A tryptophan in a loop near the C-terminus is the most distinctive residue of this site, which also holds several loop phenylalanines and a group of basic side chains. The target is a DUF3750 domain-containing protein from Candidatus Nomurabacteria, or possibly one domain of it. All structures and binding outcomes described here came from computation, not experiment.

Target sequence: MLFIVKNVIKKRFINKMENNYQNLIDLNKYQVFLFKSRVTFPFIFAIHPWFVLNKKGELSRWEVIHIKGYKAEEKWGHLYKNLFPLFQGLGFFIFSKKPTFKIKLIGSVEGDLASKMISFIENSPENYKHKYIYHFRGPNSNTFATWIINNFPDSGMKLPWNAFGKNYE

Starting binder sequence: MTRNERIDFLGEKIGRALATGNEDAFKYYDDQFDAVPDSFSQAEGDRLLASFRKHKAQAKRELAQ

The binder began as a three-helix miniprotein of 65 residues. On helix 2, Asp30, Asp31, Asp34 and Asp38 formed salt bridges with the target's Lys36, Arg38, Lys102 and Lys104. Nonpolar binder residues, including Leu18, Phe26, Phe33, Leu48, Leu49 and Phe52, lay against the target's hydrophobic loops. Each design was made from, and compared with, the best binder so far, called the parent.

## Design 1: Asp30 and Asp31

Applied to the starting binder, p.Asp30Leu + p.Asp31Tyr was predicted to be detrimental to binding. These helix 2 aspartates had both paired with target Lys102, and Asp30 also with target Arg38. Leu30 instead rested against target Arg38 and Phe92, while Tyr31 only grazed target Arg12. The pose shifted, and binder Asp34 lost Lys102 too. New nonpolar contact apparently could not replace the charge pairing.

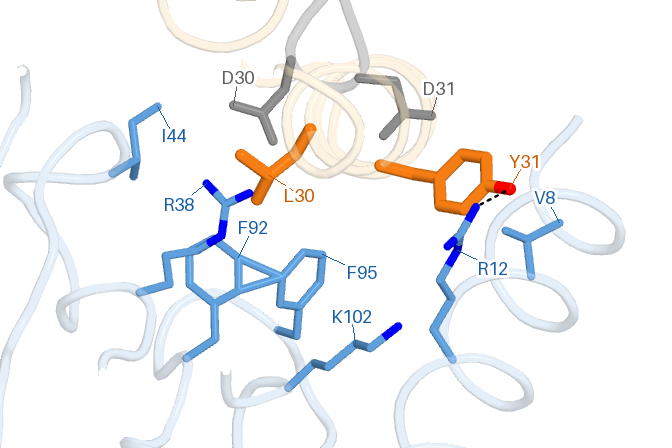
p.Asp30Leu + p.Asp31Tyr near target Arg38, Phe92 and Lys102, with old side chains in gray, new ones in orange and target residues in blue. These views use one predicted model apiece and draw its polar contacts as dashes; the text goes by what most predictions agree on, which may be fewer bonds.

## Design 2: Leu48 and Leu49

As a variant of the parent, p.Leu48Phe + p.Leu49Ile was a stronger predicted binder. On helix 3, position 48 switched from target Trp161 to target Phe45, while position 49 gave up Phe45 but kept target Phe43 and Trp161. Binder Phe52 lost its contact with target Ile44. Ring-to-ring packing on Phe45 may have helped, although neither change was tested alone. Both were carried forward in the new parent.

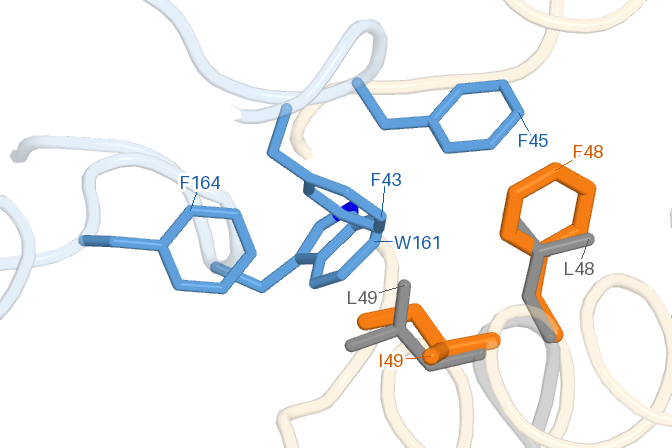
p.Leu48Phe + p.Leu49Ile beside target Phe43, Phe45 and Trp161.

## Design 3: Phe33 and Asp34

The p.Phe33Glu + p.Asp34Trp variant lost predicted affinity. In helix 2, Phe33 had nestled against target Arg38, Phe45 and Trp161, whereas Glu33 made only a salt bridge with Arg38. Trp34 spread over target residues 36 to 38 and 102 to 104, but could not form the aspartate's bridges to Arg38 and Lys102. Its broad footprint probably did not make up for the lost ring and charge pairing.

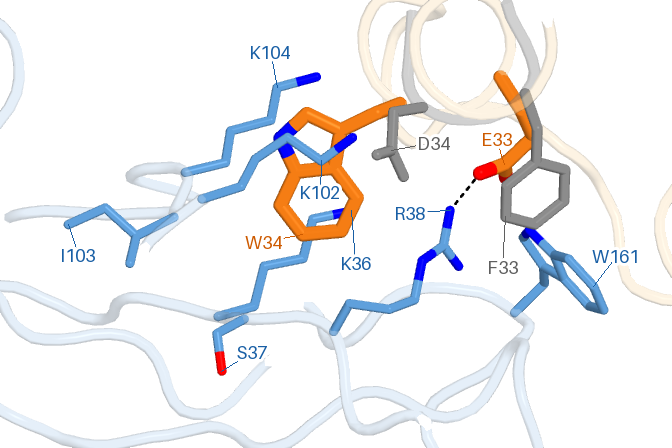
p.Phe33Glu + p.Asp34Trp among target Lys36, Arg38, Lys102, Lys104 and Trp161.

## Design 4: Leu18 and Phe48

In the prediction, p.Leu18Phe + p.Phe48Tyr rendered the binder much less potent at binding the target. Leu18 on helix 1 had touched target Phe95, and Phe48 had touched target Phe45. The variant had no reliable pose, so its contacts could not show whether the added bulk or the new hydroxyl mattered more.

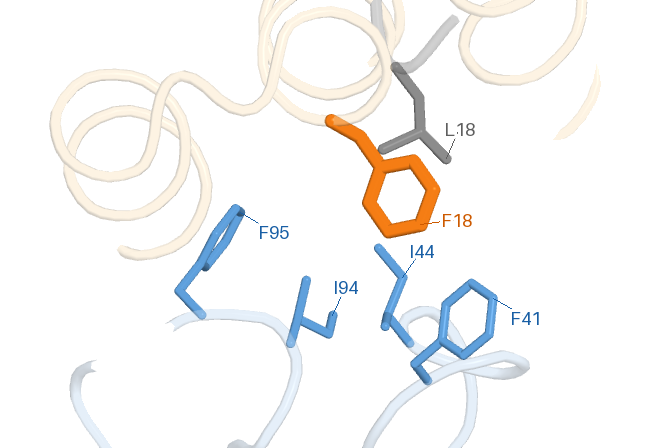
p.Leu18Phe near target Ile44, Ile94 and Phe95.

## Design 5: Glu23 and Phe33

Introducing p.Glu23His + p.Phe33Tyr was predicted to be highly detrimental to binding. Tyr33 kept the old ring's contacts and added hydrogen bonds to target Asn162 and the backbone of target Phe45. Earlier in helix 2, however, His23 lacked the glutamate's contact with target Phe95. Binder Phe26 also left target Phe92 and Ile94, and binder Asp31 left target Lys102. Those losses may have outweighed the hydrogen bonds.

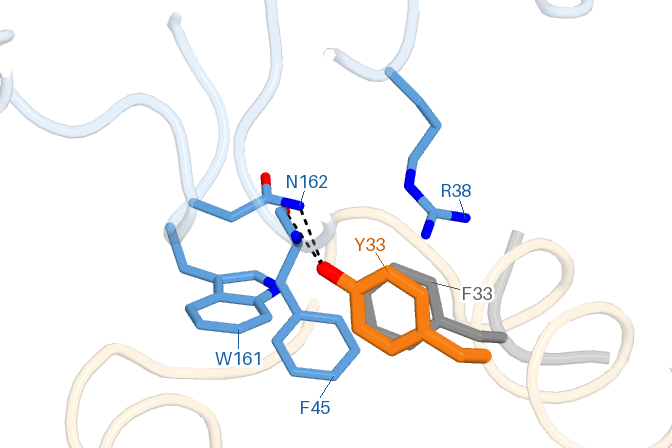
p.Phe33Tyr with target Arg38, Phe45, Trp161 and Asn162.

## Design 6: Phe33, Asp34 and Gln42

Compared with the parent, p.Phe33Ala + p.Asp34Leu + p.Gln42Glu was a far weaker predicted binder. No dependable pose emerged. Alanine removed the ring that had met target Arg38, Phe45 and Trp161, and leucine removed the charge that had paired with target Arg38 and Lys102. These seemed likelier causes than the change to binder Gln42, which had only brushed Trp161 from helix 3.

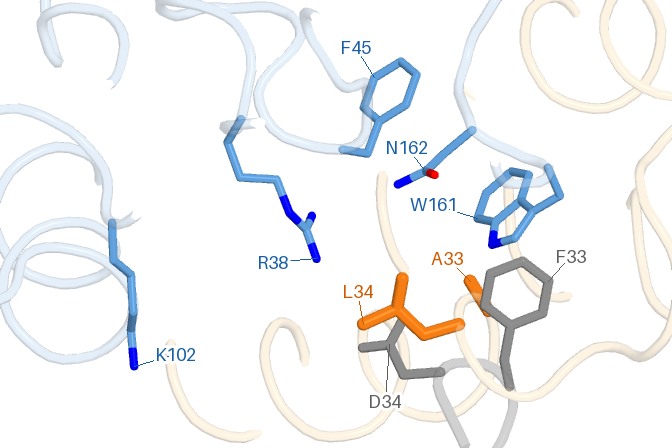
p.Phe33Ala + p.Asp34Leu near target Arg38, Phe45, Lys102 and Trp161.

## Design 7: Glu23 and Asp30

The p.Glu23Met + p.Asp30Glu variant lost much of its predicted affinity. Glu23 had leaned on target Phe95, and Asp30 had bridged target Arg38 and Lys102. Methionine normally suits an aromatic neighbor, and glutamate preserves the charge, yet the binder could not be placed with confidence. The contacts left this result unexplained.

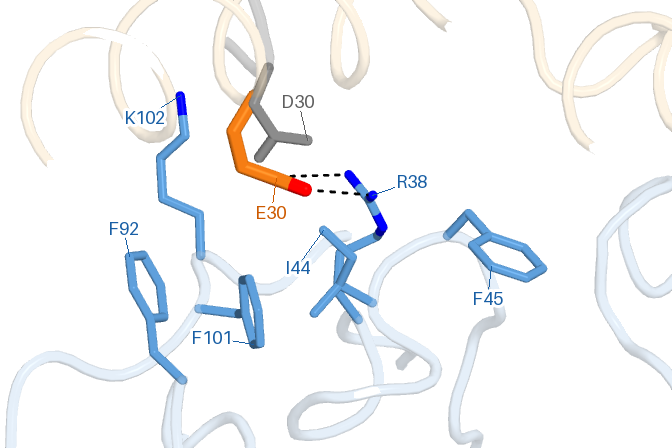
p.Asp30Glu near target Arg38, Phe92 and Lys102.

## Design 8: Asp31, Phe33 and Gly45

Together, p.Asp31Gln + p.Phe33Leu + p.Gly45Phe rendered the binder far less potent in the model. Its position on the target became uncertain. Gln31 lacked the charge that had paired with target Lys102, and Leu33 lacked the ring that had lain on target Arg38, Phe45 and Trp161. Binder Gly45, on helix 3, had just reached Trp161, so a large ring there might have caused crowding.

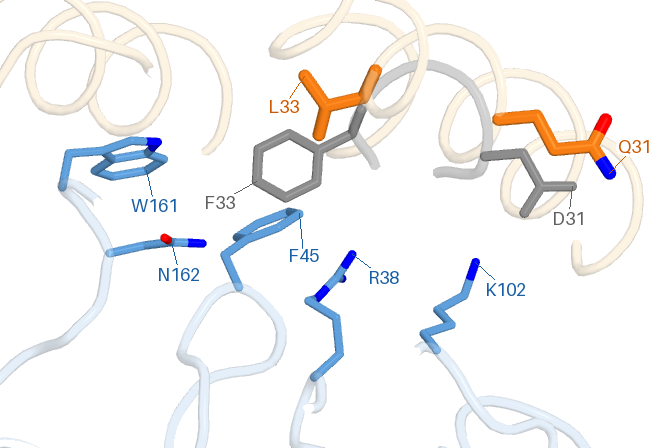
p.Asp31Gln + p.Phe33Leu superimposed on the parent's pose, near target Arg38, Phe45, Lys102 and Trp161.

## Design 9: Asp31 and Asp38

Applied to the parent, p.Asp31Met + p.Asp38Glu was expected to be very harmful to binding. Met31 found no lasting partner in place of the bridge to target Lys102. At the end of helix 2, Glu38 still paired with target Lys36 but lost target Lys104 and Pro160. This suggested that an acid's reach can matter as well as its charge, although the changes were not separated.

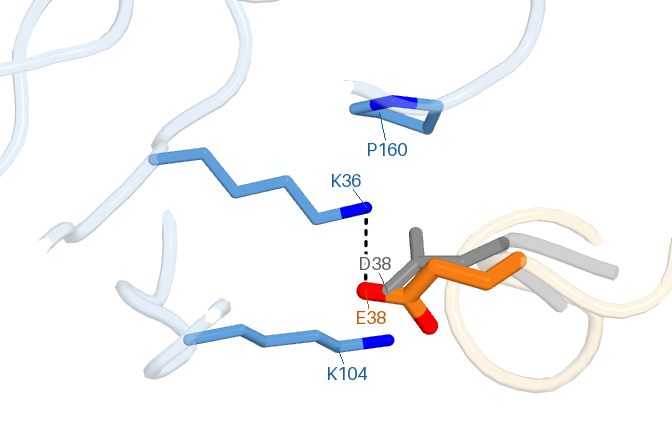
p.Asp38Glu beside target Lys36, Lys104 and Pro160.

## Design 10: Ala17, Phe33 and Ile49

The combination p.Ala17Val + p.Phe33Lys + p.Ile49Arg was a much weaker predicted binder than the parent. It had no trustworthy pose. Ala17 on helix 1 had only skimmed target Phe95, but Phe33 and Ile49 had both packed against target Trp161. Positive charges in their place were probably ill suited to an aromatic surface bordered by target Arg38.

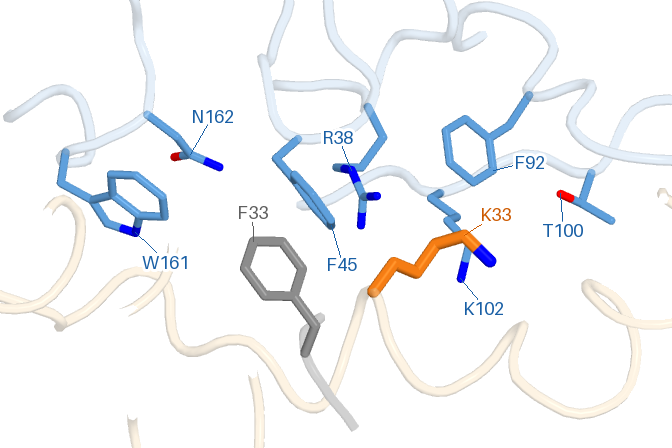
p.Phe33Lys superimposed on the parent's pose, near target Arg38, Phe45, Lys102 and Trp161.

## Design 11: Leu18, Phe40 and Ile49

The p.Leu18Met + p.Phe40Trp + p.Ile49Ala variant showed a large drop in computed affinity. Position 18 moved from target Phe95 to target Ile44, and Trp40, in a binder loop, kept the contact with target Trp161. Ala49 lost target Phe43 and Trp161 and scarcely reached target Phe45. Binder Phe26 also left target Phe92 and Ile94. Thinner hydrophobic packing was a plausible cause.

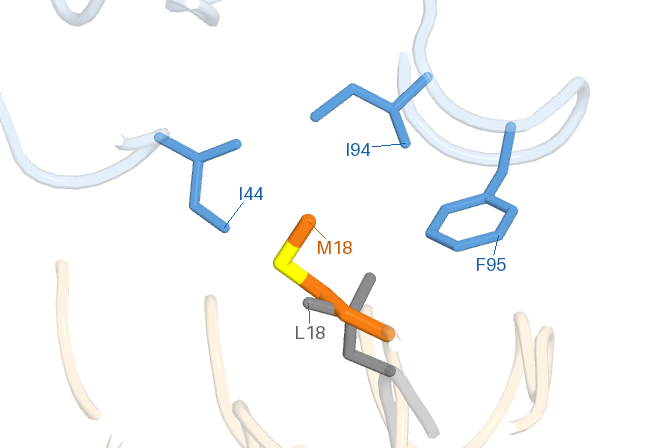
p.Leu18Met near target Ile44, Ile94 and Phe95.

## Design 12: Leu18 and Ile49

In the model, p.Leu18Trp + p.Ile49Tyr rendered the binder much less potent. Large rings replaced aliphatic side chains that had met target Phe95 (position 18) and target Phe43 and Trp161 (position 49). Crowding was possible, but without a reliable pose it could not be confirmed.

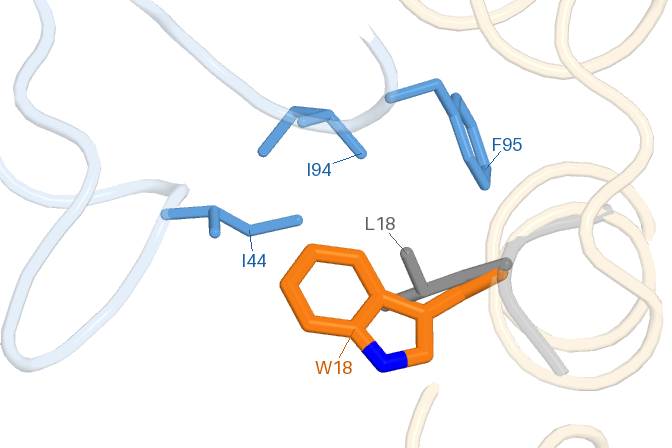
p.Leu18Trp superimposed on the parent's pose, near target Ile44, Ile94 and Phe95.

## Design 13: Phe26 and Phe48

Making p.Phe26Leu + p.Phe48Val was predicted to be strongly detrimental to binding. From helix 2, Phe26 had spanned target Ile44, Phe92, Ile94 and Phe95, whereas Leu26 reached only Phe95. Val48 kept target Phe45 and added target Trp161, and binder Phe52 regained Ile44. The shrunken contact at position 26 was the likelier cause, though neither change was isolated.

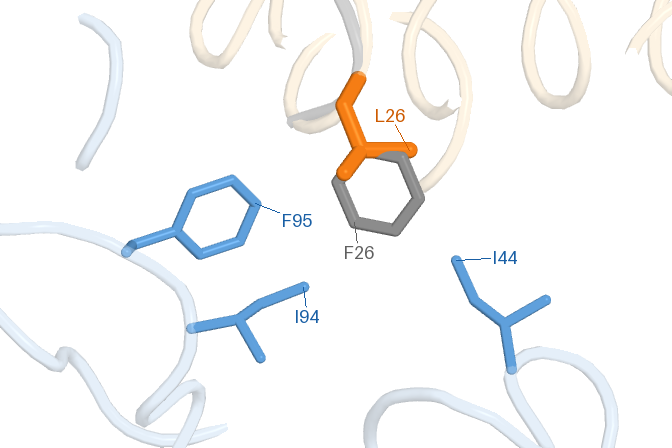
p.Phe26Leu with the parent superimposed on the variant's pose, near target Ile44, Ile94 and Phe95.

## Design 14: Pro37 and Lys56

Relative to the parent, p.Pro37Ile + p.Lys56Tyr was a stronger predicted binder. Neither original residue had made steady contact with the target. Ile37, late in helix 2, packed against target Phe45 and Trp161 and formed a backbone hydrogen bond with Trp161. Tyr56, on helix 3, reached target Phe41.

Binder Asp34 gained a bridge to target Lys104. Binder Leu18 and Phe48 picked up target Ile44, while binder Phe26 lost Ile44 and Ile94, and binder Ile14 lost Phe45. Covering more aromatic surface from previously idle positions probably explained the gain. This design became the parent, keeping the changes from design 2.

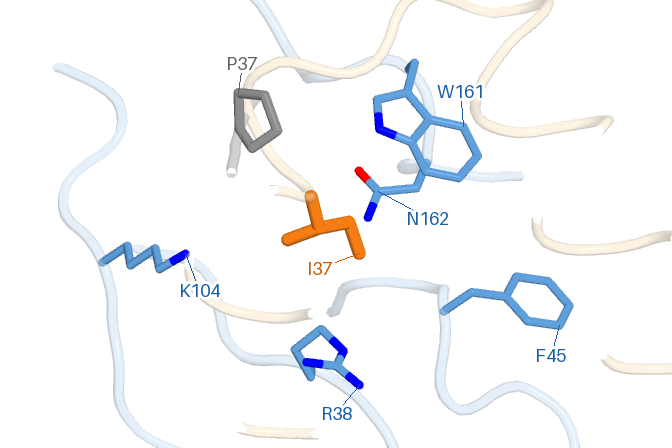
p.Pro37Ile near target Phe45, Lys104 and Trp161.

## Design 15: Gly21, Asp34 and Phe40

The p.Gly21Glu + p.Asp34Leu + p.Phe40Tyr variant suffered a large loss of predicted affinity. In the binder's loops, position 21 still only grazed target Phe95, and position 40 still lay on target Trp161. Leu34 touched target Arg38 but lost the aspartate's salt bridges to Arg38 and Lys104 and its backbone hydrogen bond with target Lys104. Binder Leu18, Phe33 and Ile37 also shed contacts, although Ile49 gained target Phe164. As in designs 3 and 6, removing the acid at 34 was a likely contributor.

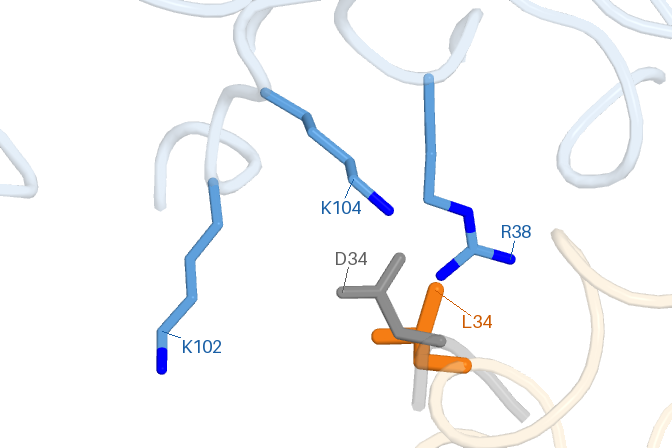
p.Asp34Leu beside target Arg38, Lys102 and Lys104.

## Design 16: Ala50, Phe52 and Leu63

Combined, p.Ala50Ser + p.Phe52Tyr + p.Leu63Ala rendered the binder more potent in the prediction. All lay on helix 3, but positions 50 and 63 had no consistent target contact before or after. Tyr52 kept the ring's packing on target Ile44 and Phe45 and added a hydrogen bond to the backbone of target Pro42. That bond was the most plausible source of the gain, though indirect effects of the other changes remained possible. All three were carried forward in the new parent.

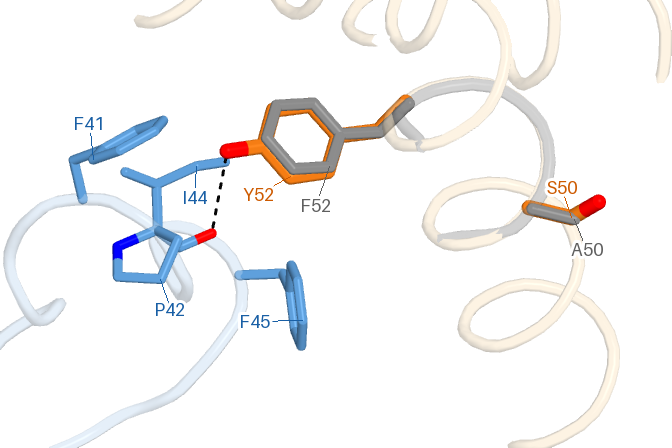
p.Ala50Ser + p.Phe52Tyr with target Phe41, Pro42, Ile44 and Phe45.

## Design 17: Ile14, Phe33 and Gly45

Applied to this parent, p.Ile14Leu + p.Phe33Lys + p.Gly45Asp was predicted to be severely detrimental to binding. The pose was left undetermined. Ile14 on helix 1 had only brushed target Ile44, and binder Gly45 had only brushed target Trp161. Phe33 had packed against target Arg38 and Phe45, so lysine there may again have cost packing and introduced repulsion.

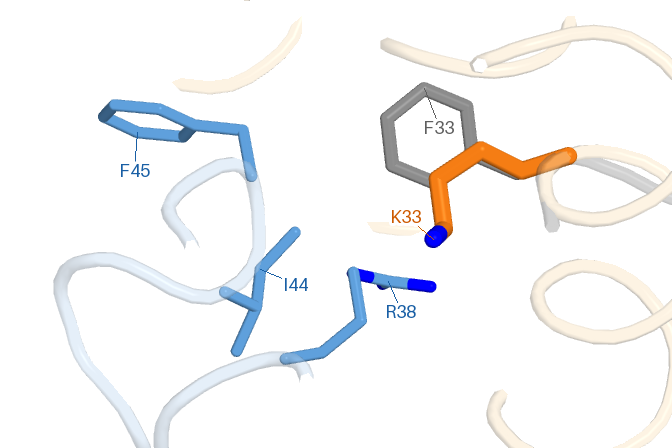
p.Phe33Lys superimposed on the parent's pose, near target Arg38, Ile44 and Phe45.

## The resulting binder

Design 16 was the best overall, with a confidently modelled interface and far better predicted binding than the start. It carried p.Pro37Ile + p.Leu48Phe + p.Leu49Ile + p.Ala50Ser + p.Phe52Tyr + p.Lys56Tyr + p.Leu63Ala.

Final binder sequence: MTRNERIDFLGEKIGRALATGNEDAFKYYDDQFDAVIDSFSQAEGDRFISSYRKHYAQAKREAAQ

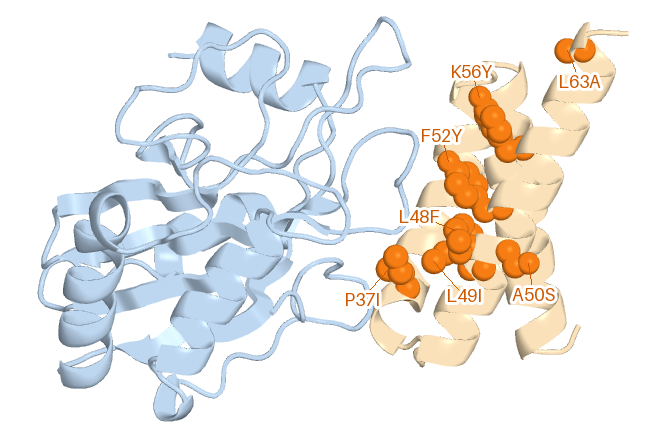
The whole final complex, with the target in pale blue, the binder in pale orange and side chains that differ from the start as orange spheres.

## What this target wants

Because changes always came in groups, preferences at single positions remained inferences. The predictions favored an acidic face on helix 2, with binder Asp30, Asp34 and Asp38 meeting target Lys36, Arg38, Lys102 and Lys104. Every design that replaced one of these, or Asp31, did worse, even when glutamate was used.

They also favored broad nonpolar coverage of the loops. Target Phe45 was surrounded by binder Phe33, Ile37, Phe48, Ile49 and Tyr52, and target Trp161 was met by binder Ile37 and Phe40. Binder Leu18 and Phe26 covered target Phe92 and Phe95, with binder Glu23 alongside Phe95. Tyrosine suited binder position 52, where it could hydrogen-bond to the target backbone, and position 56, where it reached target Phe41.

The predictions argued against neutralizing the aspartates, replacing Phe33, shrinking Phe26, putting rings at 18, or making 49 tiny, bulky or charged. They favored keeping the existing charge pairs and packing while extending contact from positions that had made none.